The target is eS1, a protein of the small subunit of the eukaryotic ribosome. Its site spans helices, strands and loops, where hydrophobic side chains lie among many arginines and lysines.

Target sequence: MAVGKNKRLSKGKKGLKKKTVDPFQRKDWYDIKAPSYFENRNVENSKDFLKGRVIEVSLGDLSNNSENQFRKIRLQVQEISGKNCLTNFHGMDFTTDKLRSMVKKWQSLIEAFVDVKTTDGYLIRVFTIAFTQKRKNQVRKTTYATSAQIRAIRKKMFEIIQKEASTSDLKELVQKFVAEVIGTDITKSCQGIYPLQHAHVRKVKILKAPRFDLGKLLELHGESGEDKGTKVVVGKEFKEPKILASV

The starting design, a 71-residue minibinder and the first lead: HHPDGHLSREAYLAALDVFLEGDPREPEPIRALMEILREEGISERAARRIERAFRTTDGHEIYMILNRLAQ

This is the structural model for those sequences.
């Protein structure tokens, strides 16, 4: 076919500006892949690739579970391997609808924001949110926590996040986020302070990433075995479970 | 006629979204919030109170003030 170009050289330099259809564009299609710890790795197809492009996808789509549609996962393209754009976790958020649905009158809104380092060198900011819940036999309509109770709850939020993040690499920590481990632990730990509902990690940001390592990226995508020939990470402590369901 | 002004429903929801979704440690969410308040004619006193509550992560205070302005 036309060697080295599709501008139809015979039309002059850049006459292609007036022609929007190019029959040779098909070879630039790429598959954008989520890390292998997500059940559904097929994020989208793209005619163009951009290293560093950030793509937002529903956790419902990544986990094949519509109950997780309220979480948005940000994935950043870090490398191109053949027709595959390999991504890594770049952050997460709630949908606007989910956030609005949790906010109601007559309750306290409690937030904590924690900057933590993972064991593999990521500096992340983790955002938690929770709301007070009526006590079992409460008659009054207001469910406000005192300032002292709010401070105690925030302290628990900080402690829980710091504990979980300091003992995990980014992969493990993302799995904890999507499994609602942190929100559940906050609810349980604060029961004696003030009953909470809707306790969640609502947002995660990557503040600093460690130096890029292609081998680690390939490992996240299940490709490291090819780089190592027949040497596989087998029989040792490859115990990372897939996250199949979450609330 | 509220002395600090009134938020339309659209502006209230936009401000609520900025508050609920944002990172208060970054400059852009607070700038977006202040722009909404300015465009709606919210008093400087109320806007500064909201800004302080946002910077100190006082989510209850922000929510109460926004609701009052939208009534």
């Amino acid at each position: 076919m036309a060697v080295g170009k599709n501008k139809r050289l015979s039309k002059g330099k850049k006459g292609l500006k007036k022609k929007t259809v190019d029959p040779f564009q098909r070879k630039d299609w790429y598959d954008i892949k989520a890390p292998s710890y997500f059940e559904n790795r097929n994020v989208e197809n793209s005619k163009d690739f951009l290293k560093g492009r950030v793509i937002e996808v529903s956790l419902g789509d990544l986990s094949n579970n519509s109950e997780n549609q309220f979480r948005k996962i940000r994935l950043q393209v870090q490398e191109i391997s053949g027709k595959n754009c390999l991504t890594n976790f770049h952050g997460m958020d709630f949908t606007t609808d989910k956030l609005r649905s949790m906010v109601k009158k007559w309750q306290s809104l409690i937030e904590a924001f924690v900057d933590v380092k993972t064991t593999d060198g990521y500096l992340i900011r983790v955002f938690t949110i929770a709301f007070t819940q009526k006590r079992k036999n409460q008659v009054r309509k207001t469910t406000y926590a005192t300032s002292a109770q709010i401070r105690a709850i925030r302290k628990k939020m900080f402690e829980i996040i710091q504990k979980e993040a300091s003992t995990s690499d980014l992969k493990e920590l993302v799995q904890k986020f999507v499994a609602e481990v942190i929100g559940t632990d906050i609810t349980k730990s604060c029961q004696g302070i003030y009953p909470l509902q809707h306790a969640h990690v609502r947002k995660v940001k990557i503040l600093k990433a460690p130096r890029f390592d292609l081998g680690k990226l390939l490992e996240l995508h299940g490709e490291s075995g090819e780089d190592k020939g027949t040497k596989v990470v087998v029989g040792k402590e490859f115990k990372e479970p897939k996250i199949l369901a979450s609330v | 006629h509220h002395p600090d002004g009134h938020l339309s429903r659209e502006a209230y929801l936009a401000a609520l979204d900025v508050f609920l979704e944002g990172d208060p440690r970054e400059p852009e969410p607070i700038r977006a919030l202040m722009e909404i308040l300015r465009e709606e004619g919210i008093s400087e006193r109320a806007a500064r109170r909201i800004e302080r509550a946002f910077r100190t992560t006082d989510g209850h205070e922000i929510y109460m003030i926004l609701n009052r302005l939208a009534q």

All structures and binding effects described here are computed rather than measured.

## Step 1

Problem: Suppose Leu13Asp/Glu26Trp is introduced into the binder. What happens to binding?

Solution: It is predicted to weaken greatly. In the current lead, Leu13 in helix 1 rests against target Arg100, and loop residue Glu26 forms salt bridges with target Arg125 and Lys205. The variant cannot be placed reliably. Lost packing, lost charge pairing or both could be responsible.

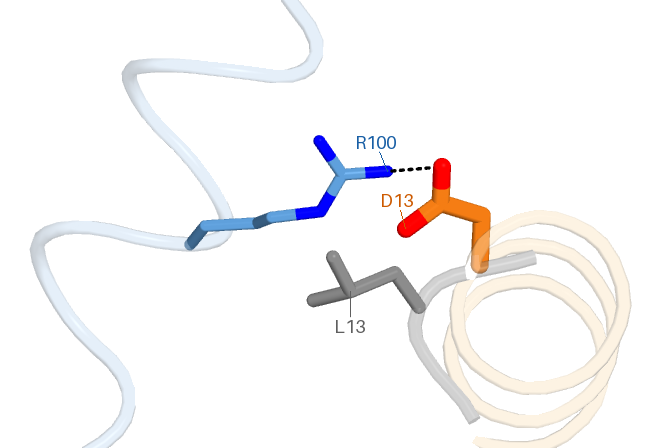
Leu13Asp beside target Arg100, with the old side chain gray, the new one orange and the target blue. Here and below, any dashes link polar atoms that lie close in one sampled model; the description keeps to bonds found in a majority of the models.

## Step 2

Problem: Is the Gly22Gln version a better binder than the current lead?

Solution: No, it is predicted to be far poorer. The binder's Gly22 hydrogen-bonds through its backbone to target Arg202, while the variant has no dependable bound structure. Glycine may allow a loop conformation that glutamine resists.

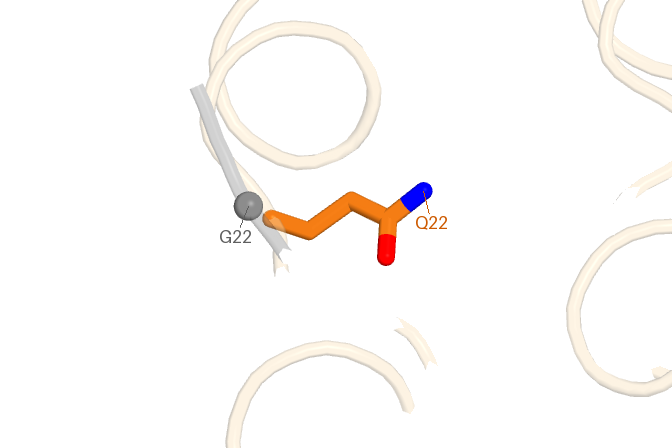
Gly22Gln, with no target residue near enough to draw.

## Step 3

Problem: Say whether Leu13Gln/His60Phe raises binding.

Solution: It doesn't; predicted binding falls sharply. The binder's Leu13 lies against target Arg100, and His60 in helix 4 against target Tyr144. Glutamine is less hydrophobic than leucine, and phenylalanine lacks histidine's hydrogen-bonding nitrogens. No trustworthy complex emerges, and neither replacement can be singled out.

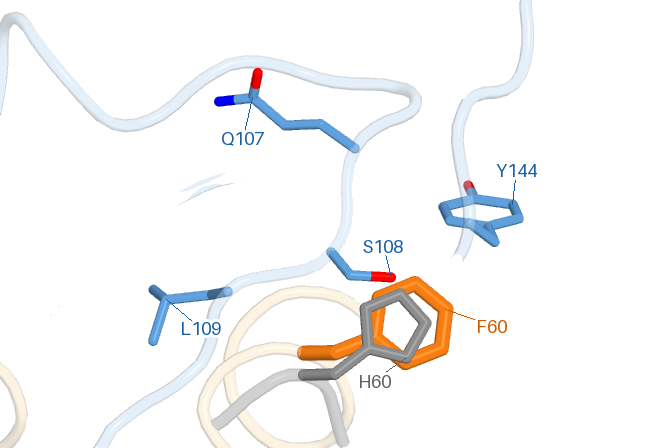
His60Phe overlaid on the lead's pose, near target Gln107, Ser108, Leu109 and Tyr144.

## Step 4

Problem: Does Glu21Lys/His60Leu lose or gain affinity relative to the current lead?

Solution: It loses much of its predicted affinity. The binder's Glu21, in helix 1, hydrogen-bonds to target Thr96, touches Leu99, and engages Arg202 and Lys203 through its backbone. Lysine might be repelled by those basic neighbours, and leucine might fit target Tyr144 less well, but the variant's placement is too uncertain to tell.

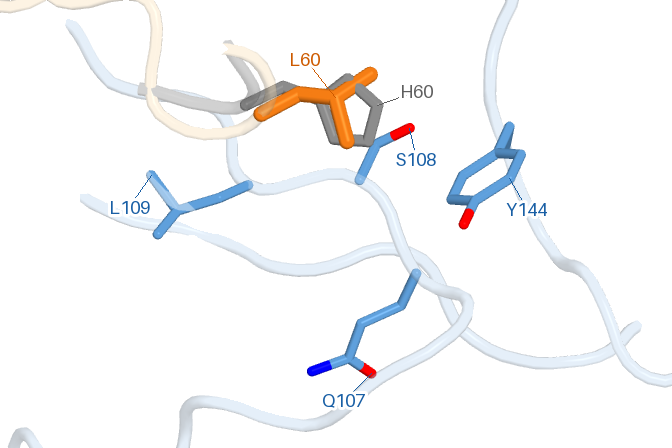
His60Leu overlaid on the lead's pose, near target Ser108, Leu109 and Tyr144.

## Step 5

Problem: How would you characterise the impact of Glu26Leu on the bound state?

Solution: The modelled bound state is strongly destabilised, with no reliable pose. Leucine cannot reproduce glutamate's salt bridges to target Arg125 and Lys205. Because this replacement stands alone, it suggests that the binder needs the negative charge here.

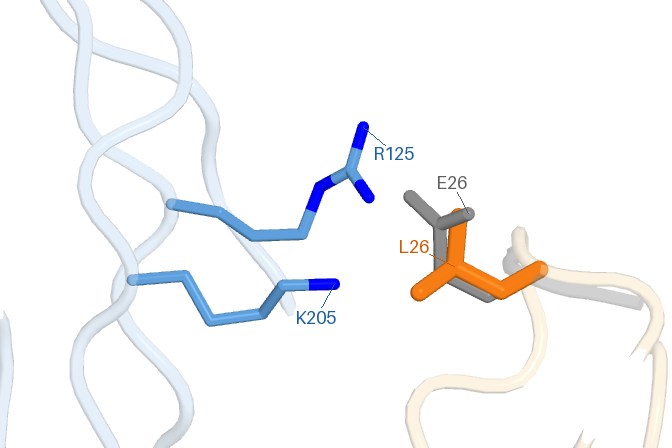
Glu26Leu overlaid on the lead's pose, beside target Arg125 and Lys205.

## Step 6

Problem: Suppose the binder receives Glu26Arg/Gly59Leu. What happens to binding?

Solution: It is expected to weaken severely, and no convincing complex forms. Arginine would face target Arg125 and Lys205 with like charge, where glutamate pairs with them. The binder's Gly59, in helix 4, only grazes target Leu109, and leucine might crowd that spot.

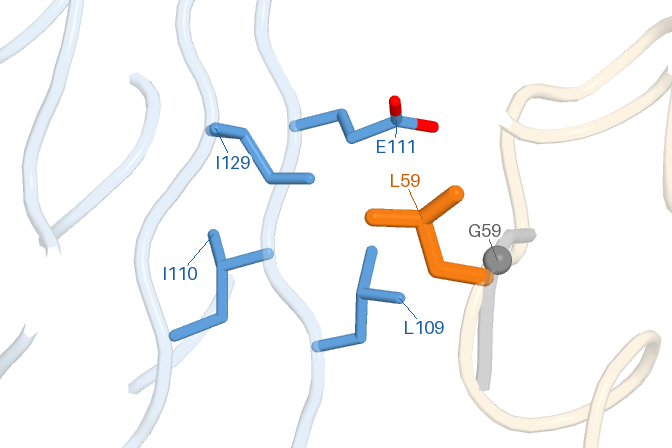
Gly59Leu overlaid on the lead's pose, near target Leu109, Ile110, Glu111 and Ile129.

## Step 7

Problem: Does the Leu20Asp version bind better than the current lead?

Solution: No, it is predicted to bind far worse. Leu20, in the binder's helix 1, nestles against target Leu99 and Val103, with its backbone bonded to Arg202. Aspartate yields no credible pose, plausibly because burying a charge on this hydrophobic patch is costly.

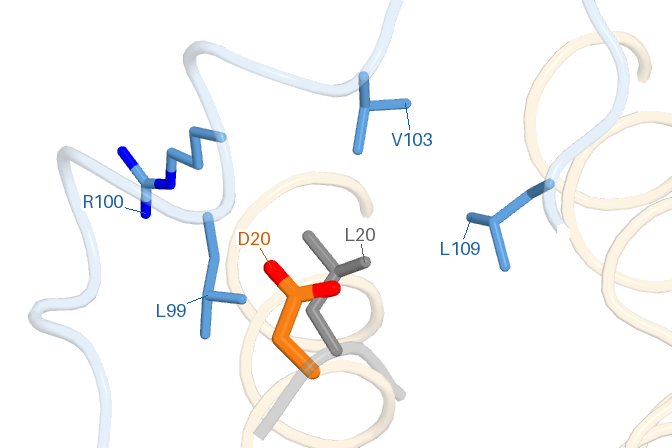
Leu20Asp overlaid on the lead's pose, among target Leu99, Arg100, Val103 and Leu109.

## Step 8

Problem: Say whether Tyr63His raises binding.

Solution: It does in the prediction, and this variant becomes the current lead. Tyr63, in the binder's helix 4, leans on target Val103 and Lys104. Histidine keeps the Val103 contact, gives up Lys104 and hydrogen-bonds to the backbone of target Gln107. A smaller polar ring seems to suit this target loop.

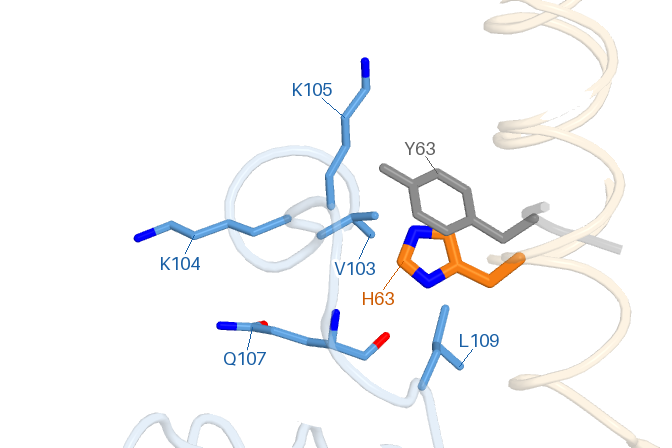
Tyr63His near target Val103, Lys104 and Gln107.

## Step 9

Problem: Does Asp17Trp/Thr57Ile lose or gain affinity?

Solution: Its computed affinity drops steeply. In the current lead, Asp17 in helix 1 forms a salt bridge with target Arg100, and loop residue Thr57 touches target Glu111. Both replacements offer hydrophobic groups to charged partners. The variant has no reliable placement, and either could be the cause.

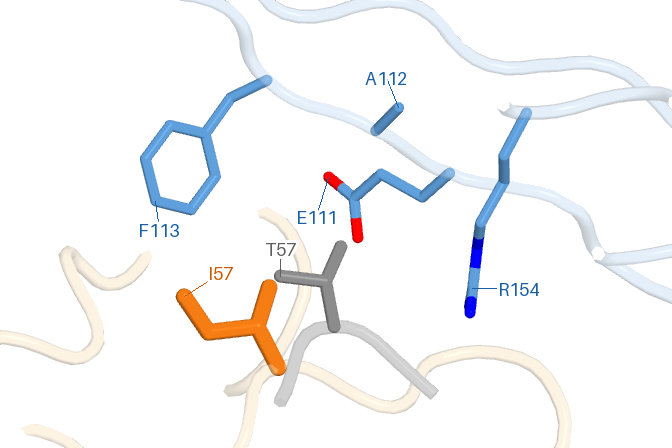
Thr57Ile near target Glu111, Ala112, Phe113 and Arg154.

## Step 10

Problem: What is the impact of Leu20Gly on the bound state?

Solution: It is predicted to be greatly destabilised, leaving the pose uncertain. Glycine has no side chain to cover target Leu99 and Val103. Since it adds no charge, this result suggests that leucine's packing matters in itself.

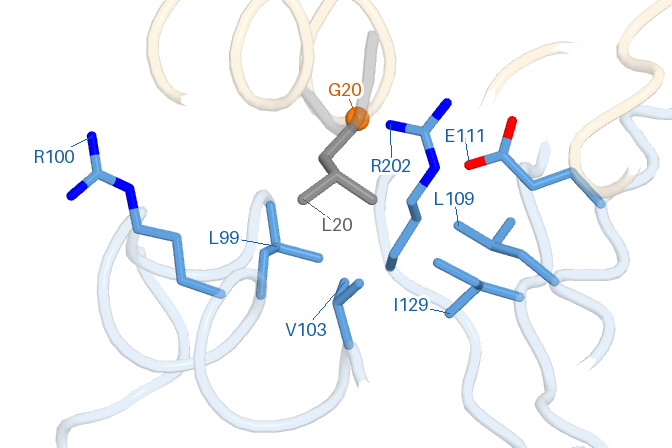
Leu20Gly overlaid on the lead's pose, near target Leu99, Val103 and Arg202.

## Step 11

Problem: Suppose Glu21Asp is introduced. What happens to binding?

Solution: It is predicted to weaken. The shorter residue keeps its backbone bond to target Lys203, loses the hydrogen bonds to Thr96 and Arg202, and sits near target Asp93. Repulsion between these acids may contribute, despite a new salt bridge from binder Arg25 to target Asp115.

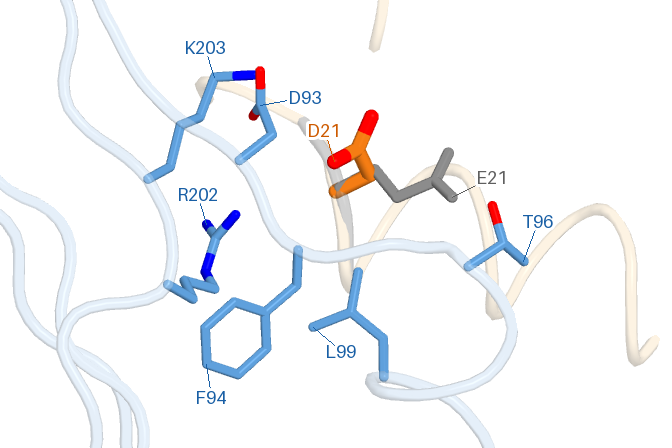
Glu21Asp near target Asp93, Thr96, Arg202 and Lys203.

## Step 12

Problem: Is Glu21Gly/Arg25Val a better binder than the current lead?

Solution: No, they are predicted to be on par, so the lead stays. Binder Gly21 loses the bond to target Thr96 but keeps backbone bonds to Arg202 and Lys203. In the binder's loop, Val25 still touches target Phe113 and Arg125, without arginine's like charge. Both replacements may be harmless, or a loss and a gain may cancel.

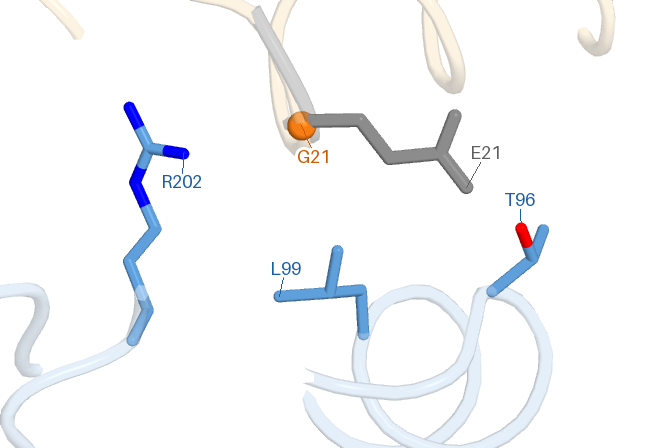
Glu21Gly near target Thr96, Leu99 and Arg202.

## Step 13

Problem: Say whether Asp17Pro/Glu21Asp raises binding.

Solution: It doesn't; modelled binding is much lower. Proline removes the salt bridge to target Arg100 and may distort helix 1. The binder shifts, and its Asp21 now pairs with target Arg202 and Lys203. Binder Tyr12 and Leu16 take over from Leu20 on target Val103, while binder Gly22 and Asp23 lose their hold on Arg202 and Phe127, respectively. The new contacts apparently do not compensate.

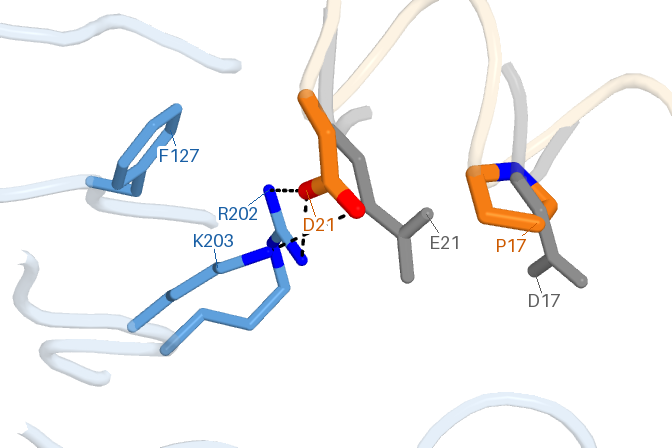
Asp17Pro/Glu21Asp, with the old binder overlaid on the new pose, near target Phe127, Arg202 and Lys203.

## Step 14

Problem: Does His63Trp lose or gain affinity relative to the current lead?

Solution: It loses predicted affinity. Tryptophan spreads across target Val103, Lys104 and Lys105 but lacks histidine's bond to Gln107. Elsewhere, binder Arg25 and Glu26 gain polar contacts, while Phe19 and Thr57 leave target Glu111 and Glu21 loses its backbone bond to target Lys203. The bulky ring may unsettle the wider fit.

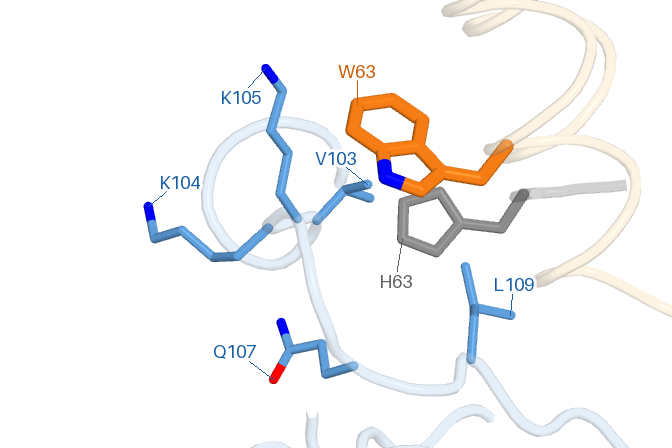
His63Trp near target Val103, Lys104, Lys105 and Gln107.

## Step 15

Problem: How does Arg25Ala/Ile62Val affect the bound state?

Solution: The modelled bound state is stabilised, and this variant becomes the current lead. Binder Ala25 still touches target Phe113 and puts no positive charge beside target Arg125. Binder Pro24 gains contact with target Phe127, and His60 with target Ser108. Position 62, in helix 4, makes no lasting target contact before or after. Relief of repulsion is plausible, but Val25 also removes the charge in step 12 without a net gain, and neither replacement is tested alone.

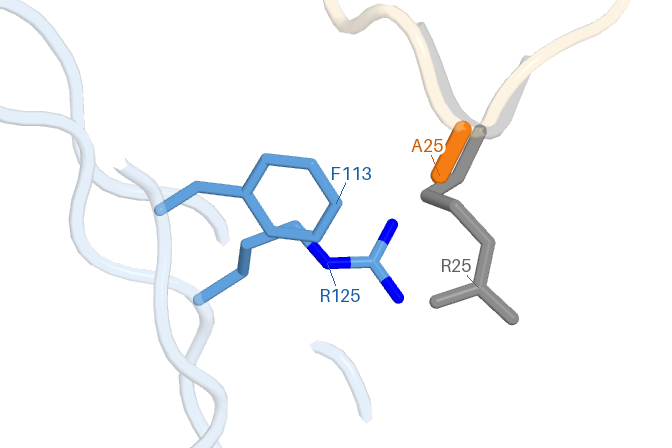
Arg25Ala beside target Phe113 and Arg125.

## Step 16

Problem: Suppose Phe19Leu/Glu21Gln is introduced. What happens to binding?

Solution: Little change is predicted, and the lead stays. In helix 1, binder Phe19 rests on target Leu109, whereas leucine merely brushes Leu109, Glu111 and Arg202. Glutamine preserves glutamate's contacts with target Thr96, Leu99 and Arg202, suggesting that position 21 does not need a charge.

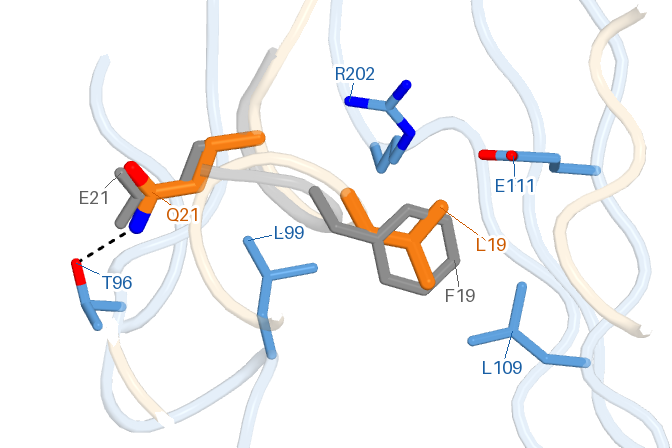
Phe19Leu/Glu21Gln near target Thr96, Leu99, Leu109, Glu111 and Arg202.

## What this target wants

The best design overall carries Arg25Ala/Ile62Val/Tyr63His and is predicted to bind far better than the start.

Its sequence: HHPDGHLSREAYLAALDVFLEGDPAEPEPIRALMEILREEGISERAARRIERAFRTTDGHEVHMILNRLAQ

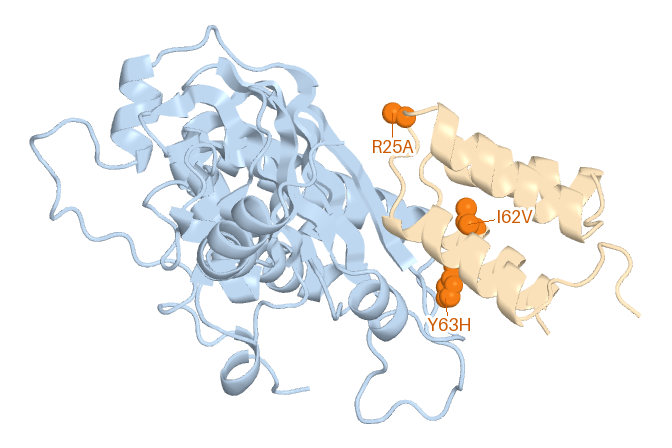
The final complex, with the target pale blue, the binder pale orange and the side chains that differ from the start as orange spheres.

The predictions favor hydrophobic packing flanked by acidic side chains. The clearest cases are binder Leu20 on target Leu99 and Val103, and binder Glu26 paired with target Lys205. Binder Asp23 pairs with target Arg125 and Lys205 but is never varied. Binder Leu13 and Asp17 at target Arg100, and Thr57, Gly59 and His60 near the target's Leu109 to Ala112 strand, look worth keeping, although they change only in paired replacements.

The predictions also favor glycine at binder position 22, its backbone bonded to target Arg202, and, more tentatively, a small neutral residue at 25 against target Phe113. At 63, histidine is preferred to larger aromatic rings. In the final model it rests on target Val103 and Leu109 without the Gln107 bond, so size may matter more than that bond.

Position 21 accepts glutamine or glycine in the combinations tried, but aspartate is disfavored. The predictions likewise argue against removing or charging the side chain at 20, enlarging 22 and giving up the acid at 26.